# Nanobody substitutions against a RelE/StbE family toxin

The target is an addiction module toxin of the RelE/StbE family, from Pseudomonadota.

Target sequence: MKRLQWDDRALADLEDIATYLAADSPNAARRVVGDIRAVALLLETSPLFGRKTSKPLVRKLVLFRRPYILTYAVEGDEVRILSVIHQRRNRH

Starting nanobody, numbered sequentially rather than by an antibody scheme: DVQLVESGGGLVQPGGSLRLSCAASESIIRGNIMAWYRQGPGEQRELVAVITNGGSPLYADSVKGRFTISRDNAKNMVYLLMSNLRPEDTAVYYCNRLSDAPWGQGTQVTVSS

Co-folded model of the target and the binder:
Amino acid sequence: MKRLQWDDRALADLEDIATYLAADSPNAARRVVGDIRAVALLLETSPLFGRKTSKPLVRKLVLFRRPYILTYAVEGDEVRILSVIHQRRNRH
Amino acid sequence: DVQLVESGGGLVQPGGSLRLSCAASESIIRGNIMAWYRQGPGEQRELVAVITNGGSPLYADSVKGRFTISRDNAKNMVYLLMSNLRPEDTAVYYCNRLSDAPWGQGTQVTVSS
């Protein structure tokens, strides 16, 4: 089992997502943030679940239908969440 | 007490399909992110697919495009539809939530040429 850590950038990203969503629906904001956090906790026991990237040790998960891209690194005993970015669906 | 009960496994040829079912108590399924795991002979249990309470799926790369996870919250069921099965998909498949809940017995899937 790895230890889950959040970079300051990723925490700021999560706060930005929460603020953006809460303008329309505080309930949706809580639900989405909660789901992102719960999926991140999954990486403590399944650190290789995300797709490899071109950077060594760095992986990504595409979350939900919006989508959010959760980028993380697996280093030693840690899983470090690097960022959570809302990505436009026009990318293929 | 209520346990997770996996079913629907069996012996299939490569390229075949199976639909796995997971029946569990409301306390295990309701409000929780649910997942399918698998464990091959001599291997560690690995995460295969995840479904959020709202029904949004996530998949391991090895099964993306071939497997479909779904849930029916009213019936307390989670499903895994497996298509285009390969010998490397041979494993005992387990359903669980993403926490420390006890494991069920699993259901054996064997893909044999």

Every structure here is computed, and every effect on binding is inferred from scoring those models rather than measured.

## Step 1: S56N

S56N, in CDR2, ranks about the same as the starting design. The binder's Ser56 only grazes target Phe64 and Arg65. The longer asparagine rests against Phe64, but binder Thr52 loses its contact with that ring, so the gain and the loss may cancel. The starting design stays in place.

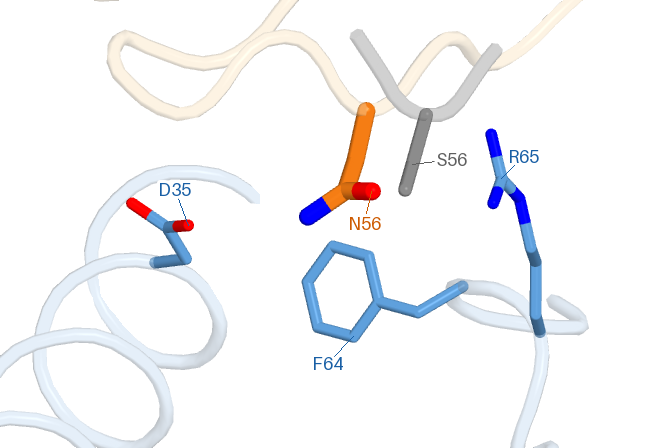
S56N beside target Asp35, Phe64 and Arg65, with the old side chain in gray, the new one in orange and target residues in blue. Only one of the repeated predictions is pictured each time, with dashes for its possible hydrogen bonds; the text goes by what most predictions agree on, which may be fewer bonds.

## Step 2: Y59F

With Y59F, also in CDR2, the ranking is essentially unchanged. The substitution removes a hydroxyl and keeps the aromatic ring, and both residues merely brush target Phe49. The hydroxyl appears to contribute little, but removing it gains nothing, so Tyr59 stays.

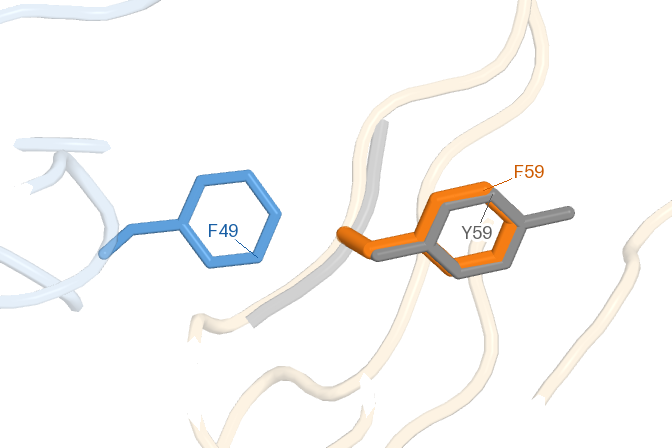
Y59F shown with target Phe49.

## Step 3: V50M and G55Y

The CDR2 pair V50M and G55Y ranks far lower than the starting design. Binder Val50 sits against target Leu42 and Phe49, while Gly55 has no consistent partner. The variant cannot be placed reliably on the target, so its new contacts are unknown. A long methionine might overfill a spot suited to compact valine, but this step alone cannot separate the two substitutions.

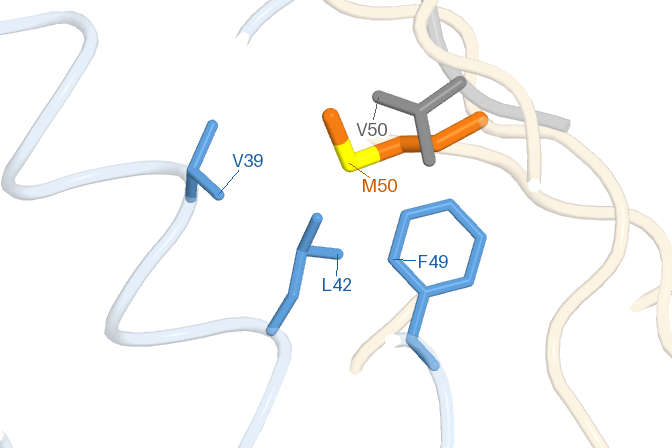
V50M among target Val39, Leu42 and Phe49.

## Step 4: G55E

G55E is predicted to leave binding about where it is. Where glycine has no lasting contact, glutamate just reaches target Arg65. The charges are complementary, yet no salt bridge forms, and binder Thr52 comes away from target Phe64. Glycine is retained.

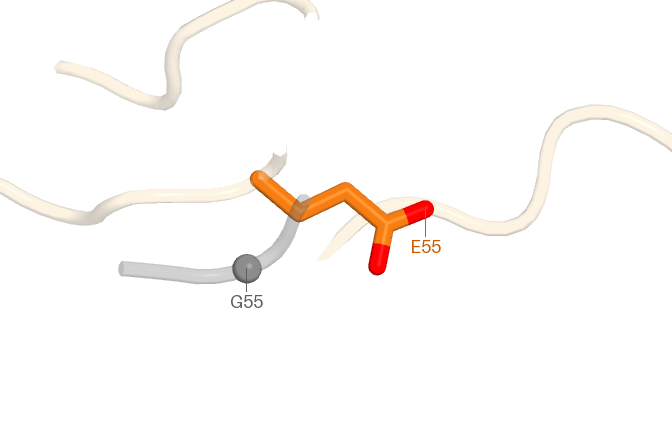
G55E, with no target residue near enough to be drawn.

## Step 5: L58F

By the score, L58F in CDR2 is inferior to the starting design. Binder Leu58 nestles among target Val39, Phe49 and Leu63, whereas the phenylalanine variant has no dependable binding pose. Both side chains are hydrophobic, which suggests that shape matters here: a broad, rigid ring may not fit where a branched leucine does.

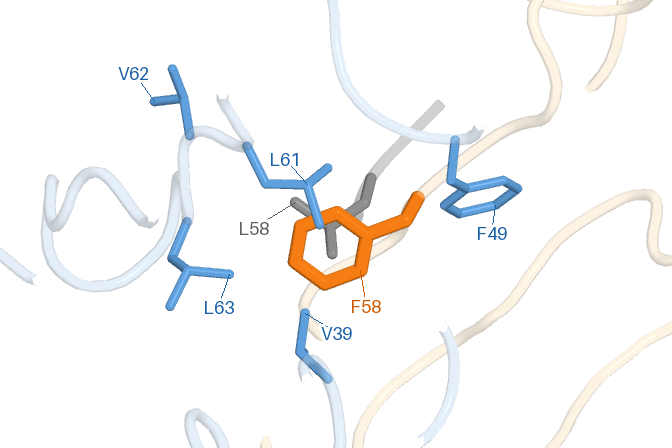
L58F with nearby target residues, including Val39, Phe49 and Leu63.

## Step 6: Y59W

Y59W ranks lower than the starting design. Tyr59 has only a glancing contact with target Phe49, and with tryptophan the modelled complex becomes uncertain. Since phenylalanine is tolerated here, the missing hydroxyl is an unlikely cause. The larger indole may instead crowd its surroundings.

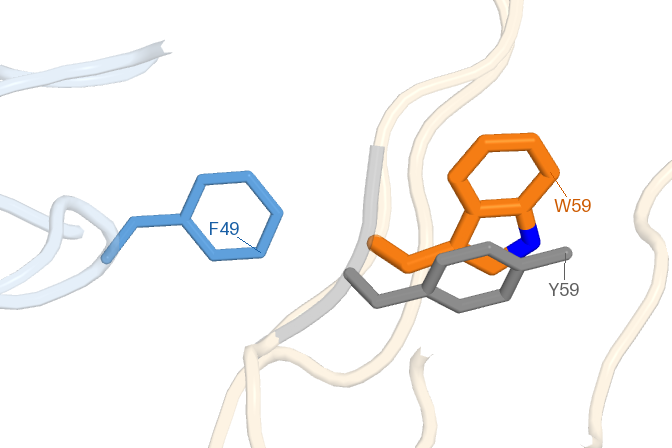
Y59W next to target Phe49.

## Step 7: G55Y

On its own, G55Y ranks level with the starting design. The tyrosine lies against target Asp35, a contact glycine lacks, but this brings no clear benefit and is not kept. It does help interpret step 3: the large drop there probably comes from V50M, either alone or through its combination with the tyrosine.

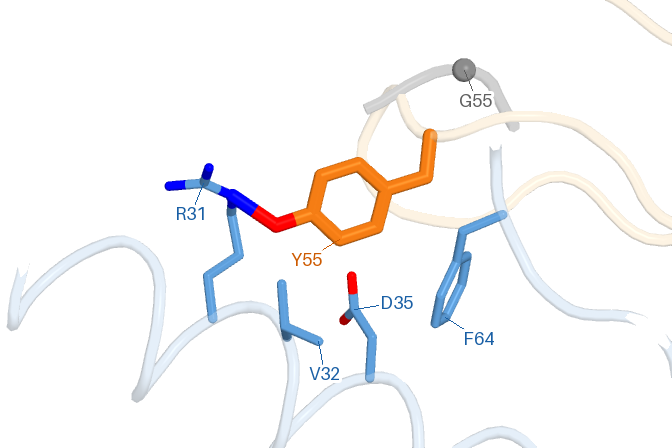
G55Y with target Arg31, Val32, Asp35 and Phe64.

## Step 8: L58D

L58D is predicted to weaken binding greatly. It replaces the leucine that meets target Val39, Phe49 and Leu63 with a short, charged side chain, and no trustworthy pose emerges. Burying a carboxylate on this nonpolar patch would strip away its water without offering a polar partner, which could explain a steeper fall than with phenylalanine.

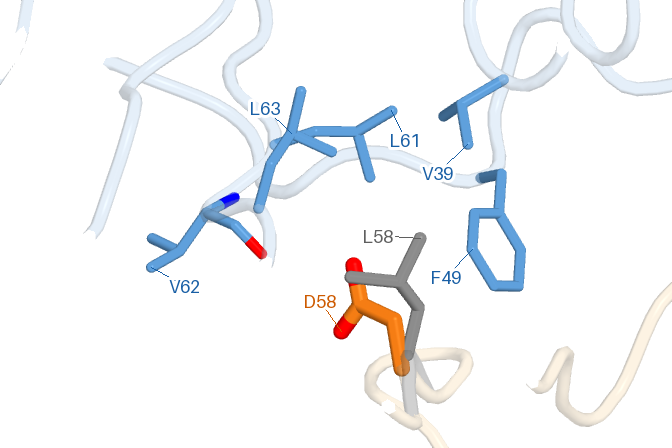
L58D laid onto the earlier design's pose, near target Val39, Phe49 and Leu63.

## Step 9: L58H

The L58H variant also ranks below the starting design. Its position on the target is too uncertain to tell whether histidine keeps any of leucine's contacts with target Val39, Phe49 and Leu63. A flat, polar imidazole seems a poor substitute for an aliphatic chain here, so Leu58 stays.

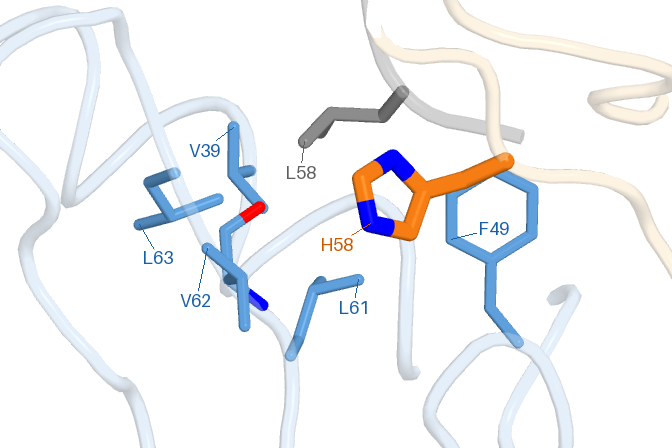
L58H and its target neighbours, among them Val39, Phe49 and Leu63.

## Step 10: N53T

N53T, in CDR2, ranks far higher than the starting design and becomes the best design so far. Asn53 has no stable contact with the target. Threonine both hydrogen bonds to and rests against target Asp35, on a helix, and binder Ile33 in CDR1 gains contacts with target Asp35 and Val39. A hydroxyl held close to the backbone seems well placed for the carboxylate, and may help seat both loops against the helix.

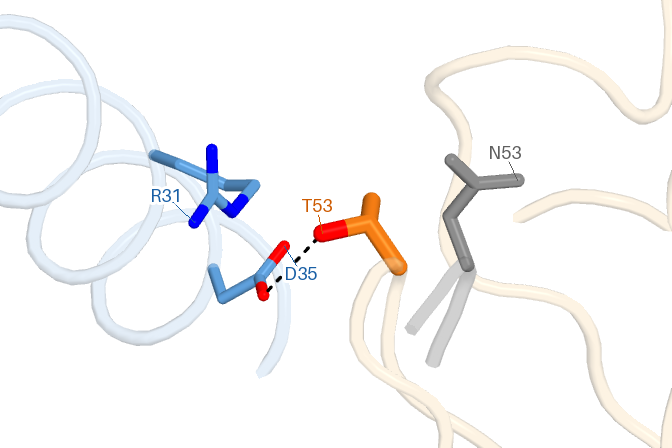
N53T beside target Arg31 and Asp35.

## Step 11: S56M

Added to the N53T design, S56M is far inferior by the score. In this background Ser56 lies against target Phe64, while methionine reaches target Leu63 instead. Binder Ile33 loses target Asp35 and Val39, and binder Thr52 loses Phe64. A new hydrogen bond from Thr52 to Asp35 and a contact between binder Asp61 and target Arg51 do not compensate. The long side chain appears to shift how the nanobody sits, and serine is kept.

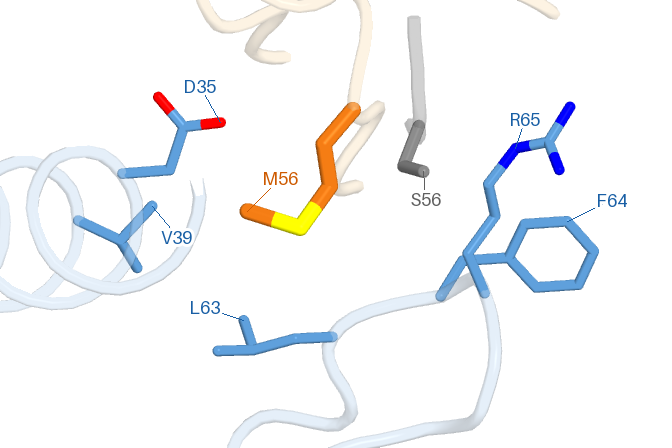
S56M with target Asp35, Val39, Leu63, Phe64 and Arg65.

## Step 12: I33R

In CDR1, I33R ranks far below the best design so far. Ile33 lies along the target helix, touching Asp35, Ala38 and Val39, and the arginine variant yields no convincing pose. Although arginine could in principle pair with Asp35, the rest of this surface is nonpolar and probably cannot accommodate a long, charged side chain.

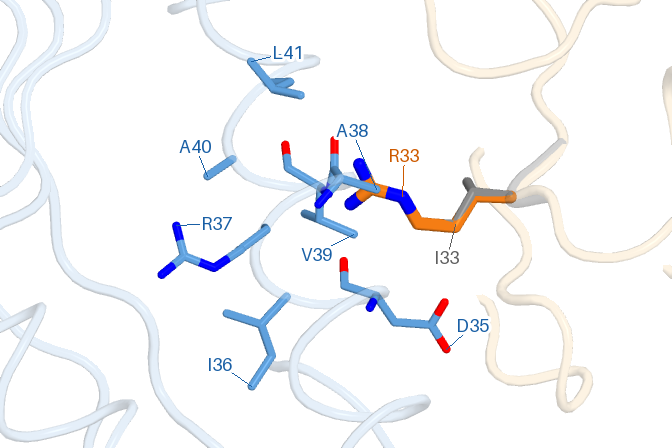
I33R superimposed on the earlier design's pose, with target residues including Asp35, Ala38 and Val39.

## Step 13: S56I and L58Y

Together, S56I and L58Y are predicted to weaken binding sharply. Beforehand, binder Ser56 meets target Phe64, and binder Leu58 meets target Val39, Phe49 and Leu63. Afterwards, the complex is too uncertain to read. Tyrosine fits the pattern of rings faring poorly at position 58, but isoleucine also adds bulk at 56, and neither is tested alone.

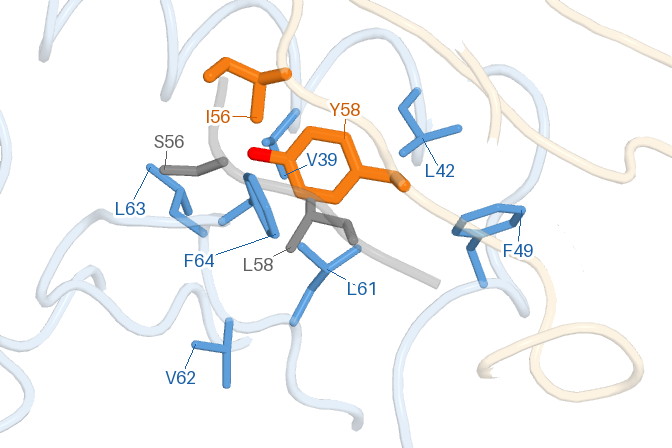
S56I and L58Y near target Val39, Leu42, Phe49, Leu63 and Phe64.

## Step 14: D100K

D100K, in CDR3, is superior by the score and joins N53T in the best design so far. Neither aspartate nor lysine makes a persistent target contact here, so the contacts do not explain the gain. Reversing the charge may improve longer-range electrostatics or change the loop's preferred shape.

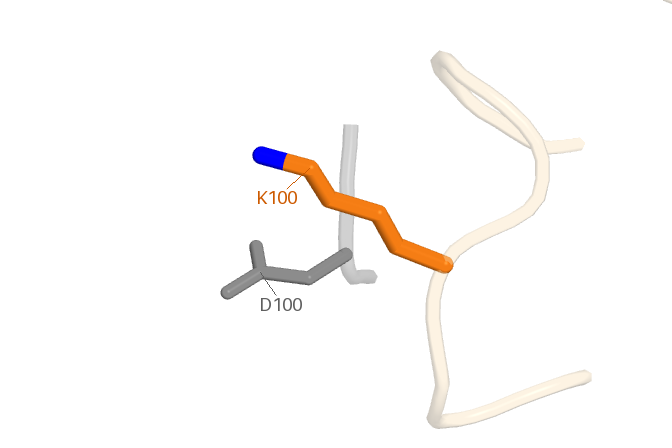
D100K, with no target residue within drawing distance.

## Step 15: I33Y and Y59L

Combining I33Y with Y59L gives a variant that ranks far lower than the best design so far. Ile33 now touches target Ala38, Val39 and Leu42. Tyrosine keeps Ala38 and hydrogen bonds to Asp35, but gives up Val39 and Leu42. Leu59, like Tyr59, only skims target Phe49.

Elsewhere, binder Val50 loses Phe49, while target Asp35 loses its packing with binder Thr52 and its backbone hydrogen bond with Thr53. A bulky ring at 33 could be disturbing the fit, though Y59L may share the responsibility.

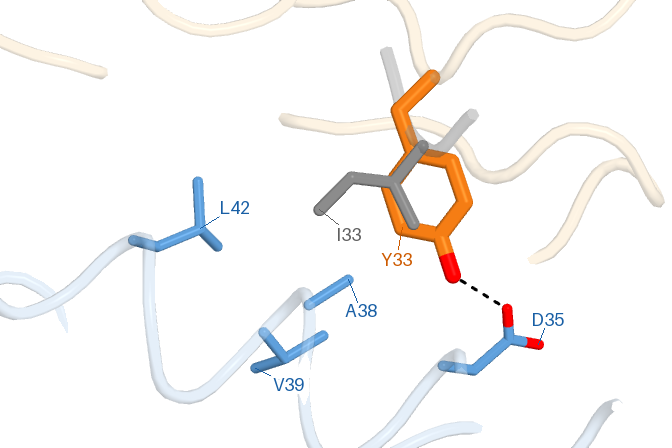
I33Y against target Asp35, Ala38, Val39 and Leu42.

## Step 16: T52I and T53L

The adjacent CDR2 substitutions T52I and T53L are, as a pair, far inferior by the score. Thr52 contacts target Asp35 and Phe64, and isoleucine keeps only Asp35. Leu53 hardly reaches Asp35, losing the side-chain and backbone hydrogen bonds that Thr53 makes. Binder Ile33 also parts from target Val39 and Leu42. Replacing hydroxyls with hydrocarbon beside a carboxylate is a plausible cost, but it cannot be assigned to one position from this pair.

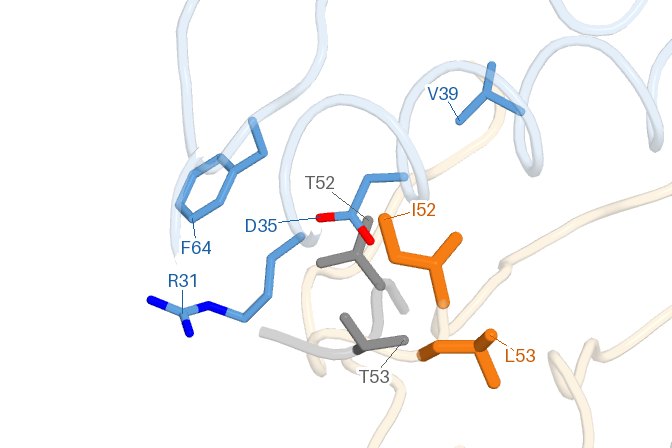
T52I and T53L with target Arg31, Asp35, Val39 and Phe64.

## Step 17: T52I

T52I alone also ranks far below the best design so far. Where threonine spans target Asp35 and Phe64, isoleucine contacts Leu63 and Phe64, and binder Ile33 loses target Ala38, Val39 and Leu42. The larger, nonpolar residue seems to unseat CDR1 from the helix. Because this substitution is enough for a large drop, the separate effect of T53L remains unknown.

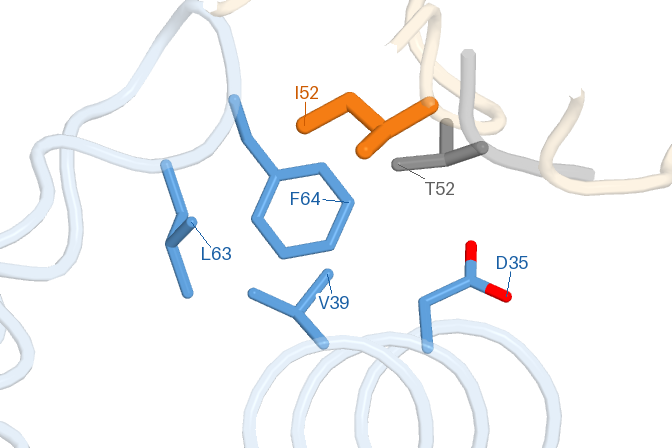
T52I among target Asp35, Val39, Leu63 and Phe64.

## Step 18: T53S and L98N

T53S in CDR2 with L98N in CDR3 is predicted to strengthen binding, and both enter the best design so far. Serine gives up threonine's packing against target Asp35 but keeps the side-chain and backbone hydrogen bonds, suggesting that the hydroxyl matters more than the methyl. Leu98 leans on target Ala38 and Leu42, whereas asparagine only brushes Leu42.

Further along CDR3, binder Ser99 gains a hydrogen bond to target Thr45, and binder Lys100 now touches target Met1 and forms a salt bridge with Glu44. The loop may be trading a hydrophobic contact for better polar ones, but the improvement belongs to the pair.

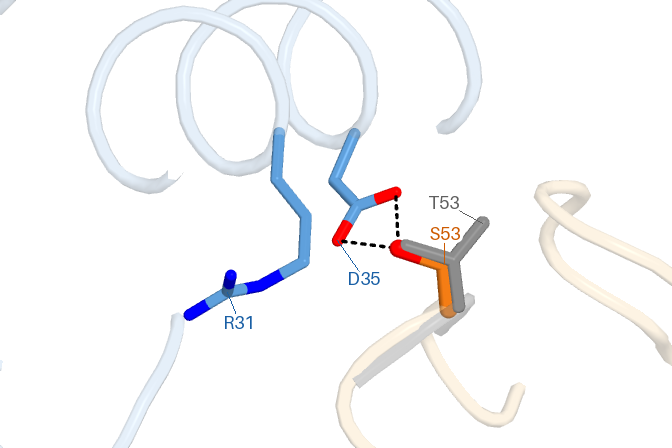
T53S beside target Arg31 and Asp35.

## Step 19: T52F and L58P

With T52F and L58P, the design ranks far lower, and neither is kept. Phe52 retains threonine's contacts with target Asp35 and Phe64 and extends to Val39 and Leu63. Pro58 loses those same Val39 and Leu63 contacts, keeping only target Phe49. Binder Ser53 also loses its backbone hydrogen bond to Asp35. The ring may crowd the loop, or proline may distort the backbone, and this variant cannot distinguish the two.

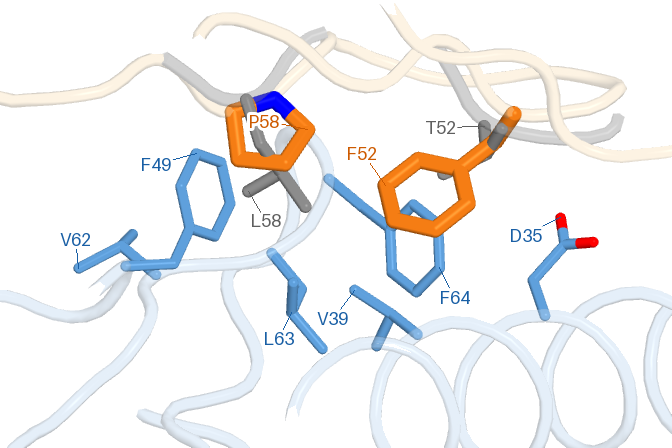
T52F and L58P with target Asp35, Val39, Phe49, Val62, Leu63 and Phe64.

## The design with N53S, L98N and D100K

The best design overall comes from step 18 and differs from the start by N53S, L98N and D100K. It ranks far higher than the starting nanobody, and its interface is predicted with confidence.

Final sequence: DVQLVESGGGLVQPGGSLRLSCAASESIIRGNIMAWYRQGPGEQRELVAVITSGGSPLYADSVKGRFTISRDNAKNMVYLLMSNLRPEDTAVYYCNRNSKAPWGQGTQVTVSS

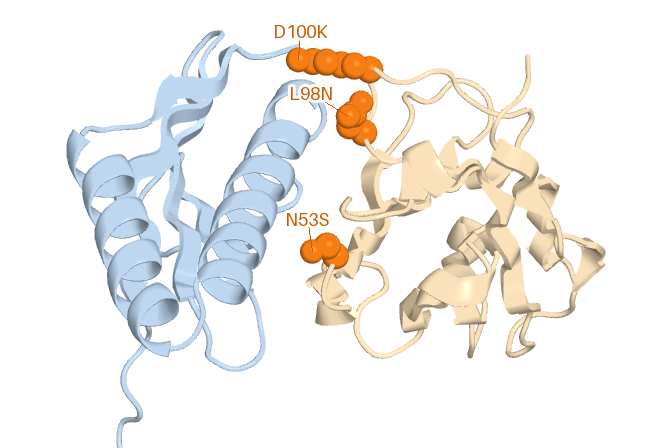
The whole final complex, with the target in pale blue, the binder in pale orange and the side chains of N53S, L98N and D100K as orange spheres.

## What the predictions favor against this target

The predictions favor compact aliphatic side chains over the target's hydrophobic surface at Ala38, Val39, Leu42, Phe49 and Leu63. Binder Ile33, Val50 and Leu58 carry this part of the interface, supported by framework Leu47 and Ala60, which are never varied. The evidence is clearest at 58, where leucine outranks phenylalanine, histidine and aspartate. Arginine at 33 is strongly disfavored, while the evidence against Tyr33 and Met50 comes from paired substitutions.

Around target Asp35 and Phe64, the models prefer small, hydroxyl-bearing binder residues. Serine or threonine at 53 hydrogen bonds to Asp35, Thr52 spans Asp35 and Phe64, and Ser56 rests on Phe64. Isoleucine at 52 and methionine at 56 are best avoided, although asparagine at 56 is neutral in the starting design. That background also tolerates glutamate or tyrosine at 55 and phenylalanine at 59, but not tryptophan at 59.

In CDR3, the favored arrangement is polar, with Asn98 alongside Ser99 and Lys100, which engage target Thr45 and Glu44 respectively. Across the interface, the predictions argue against adding bulk that gains a local contact at the expense of binder Ile33's fit on the helix or position 53's hydrogen bonds to target Asp35.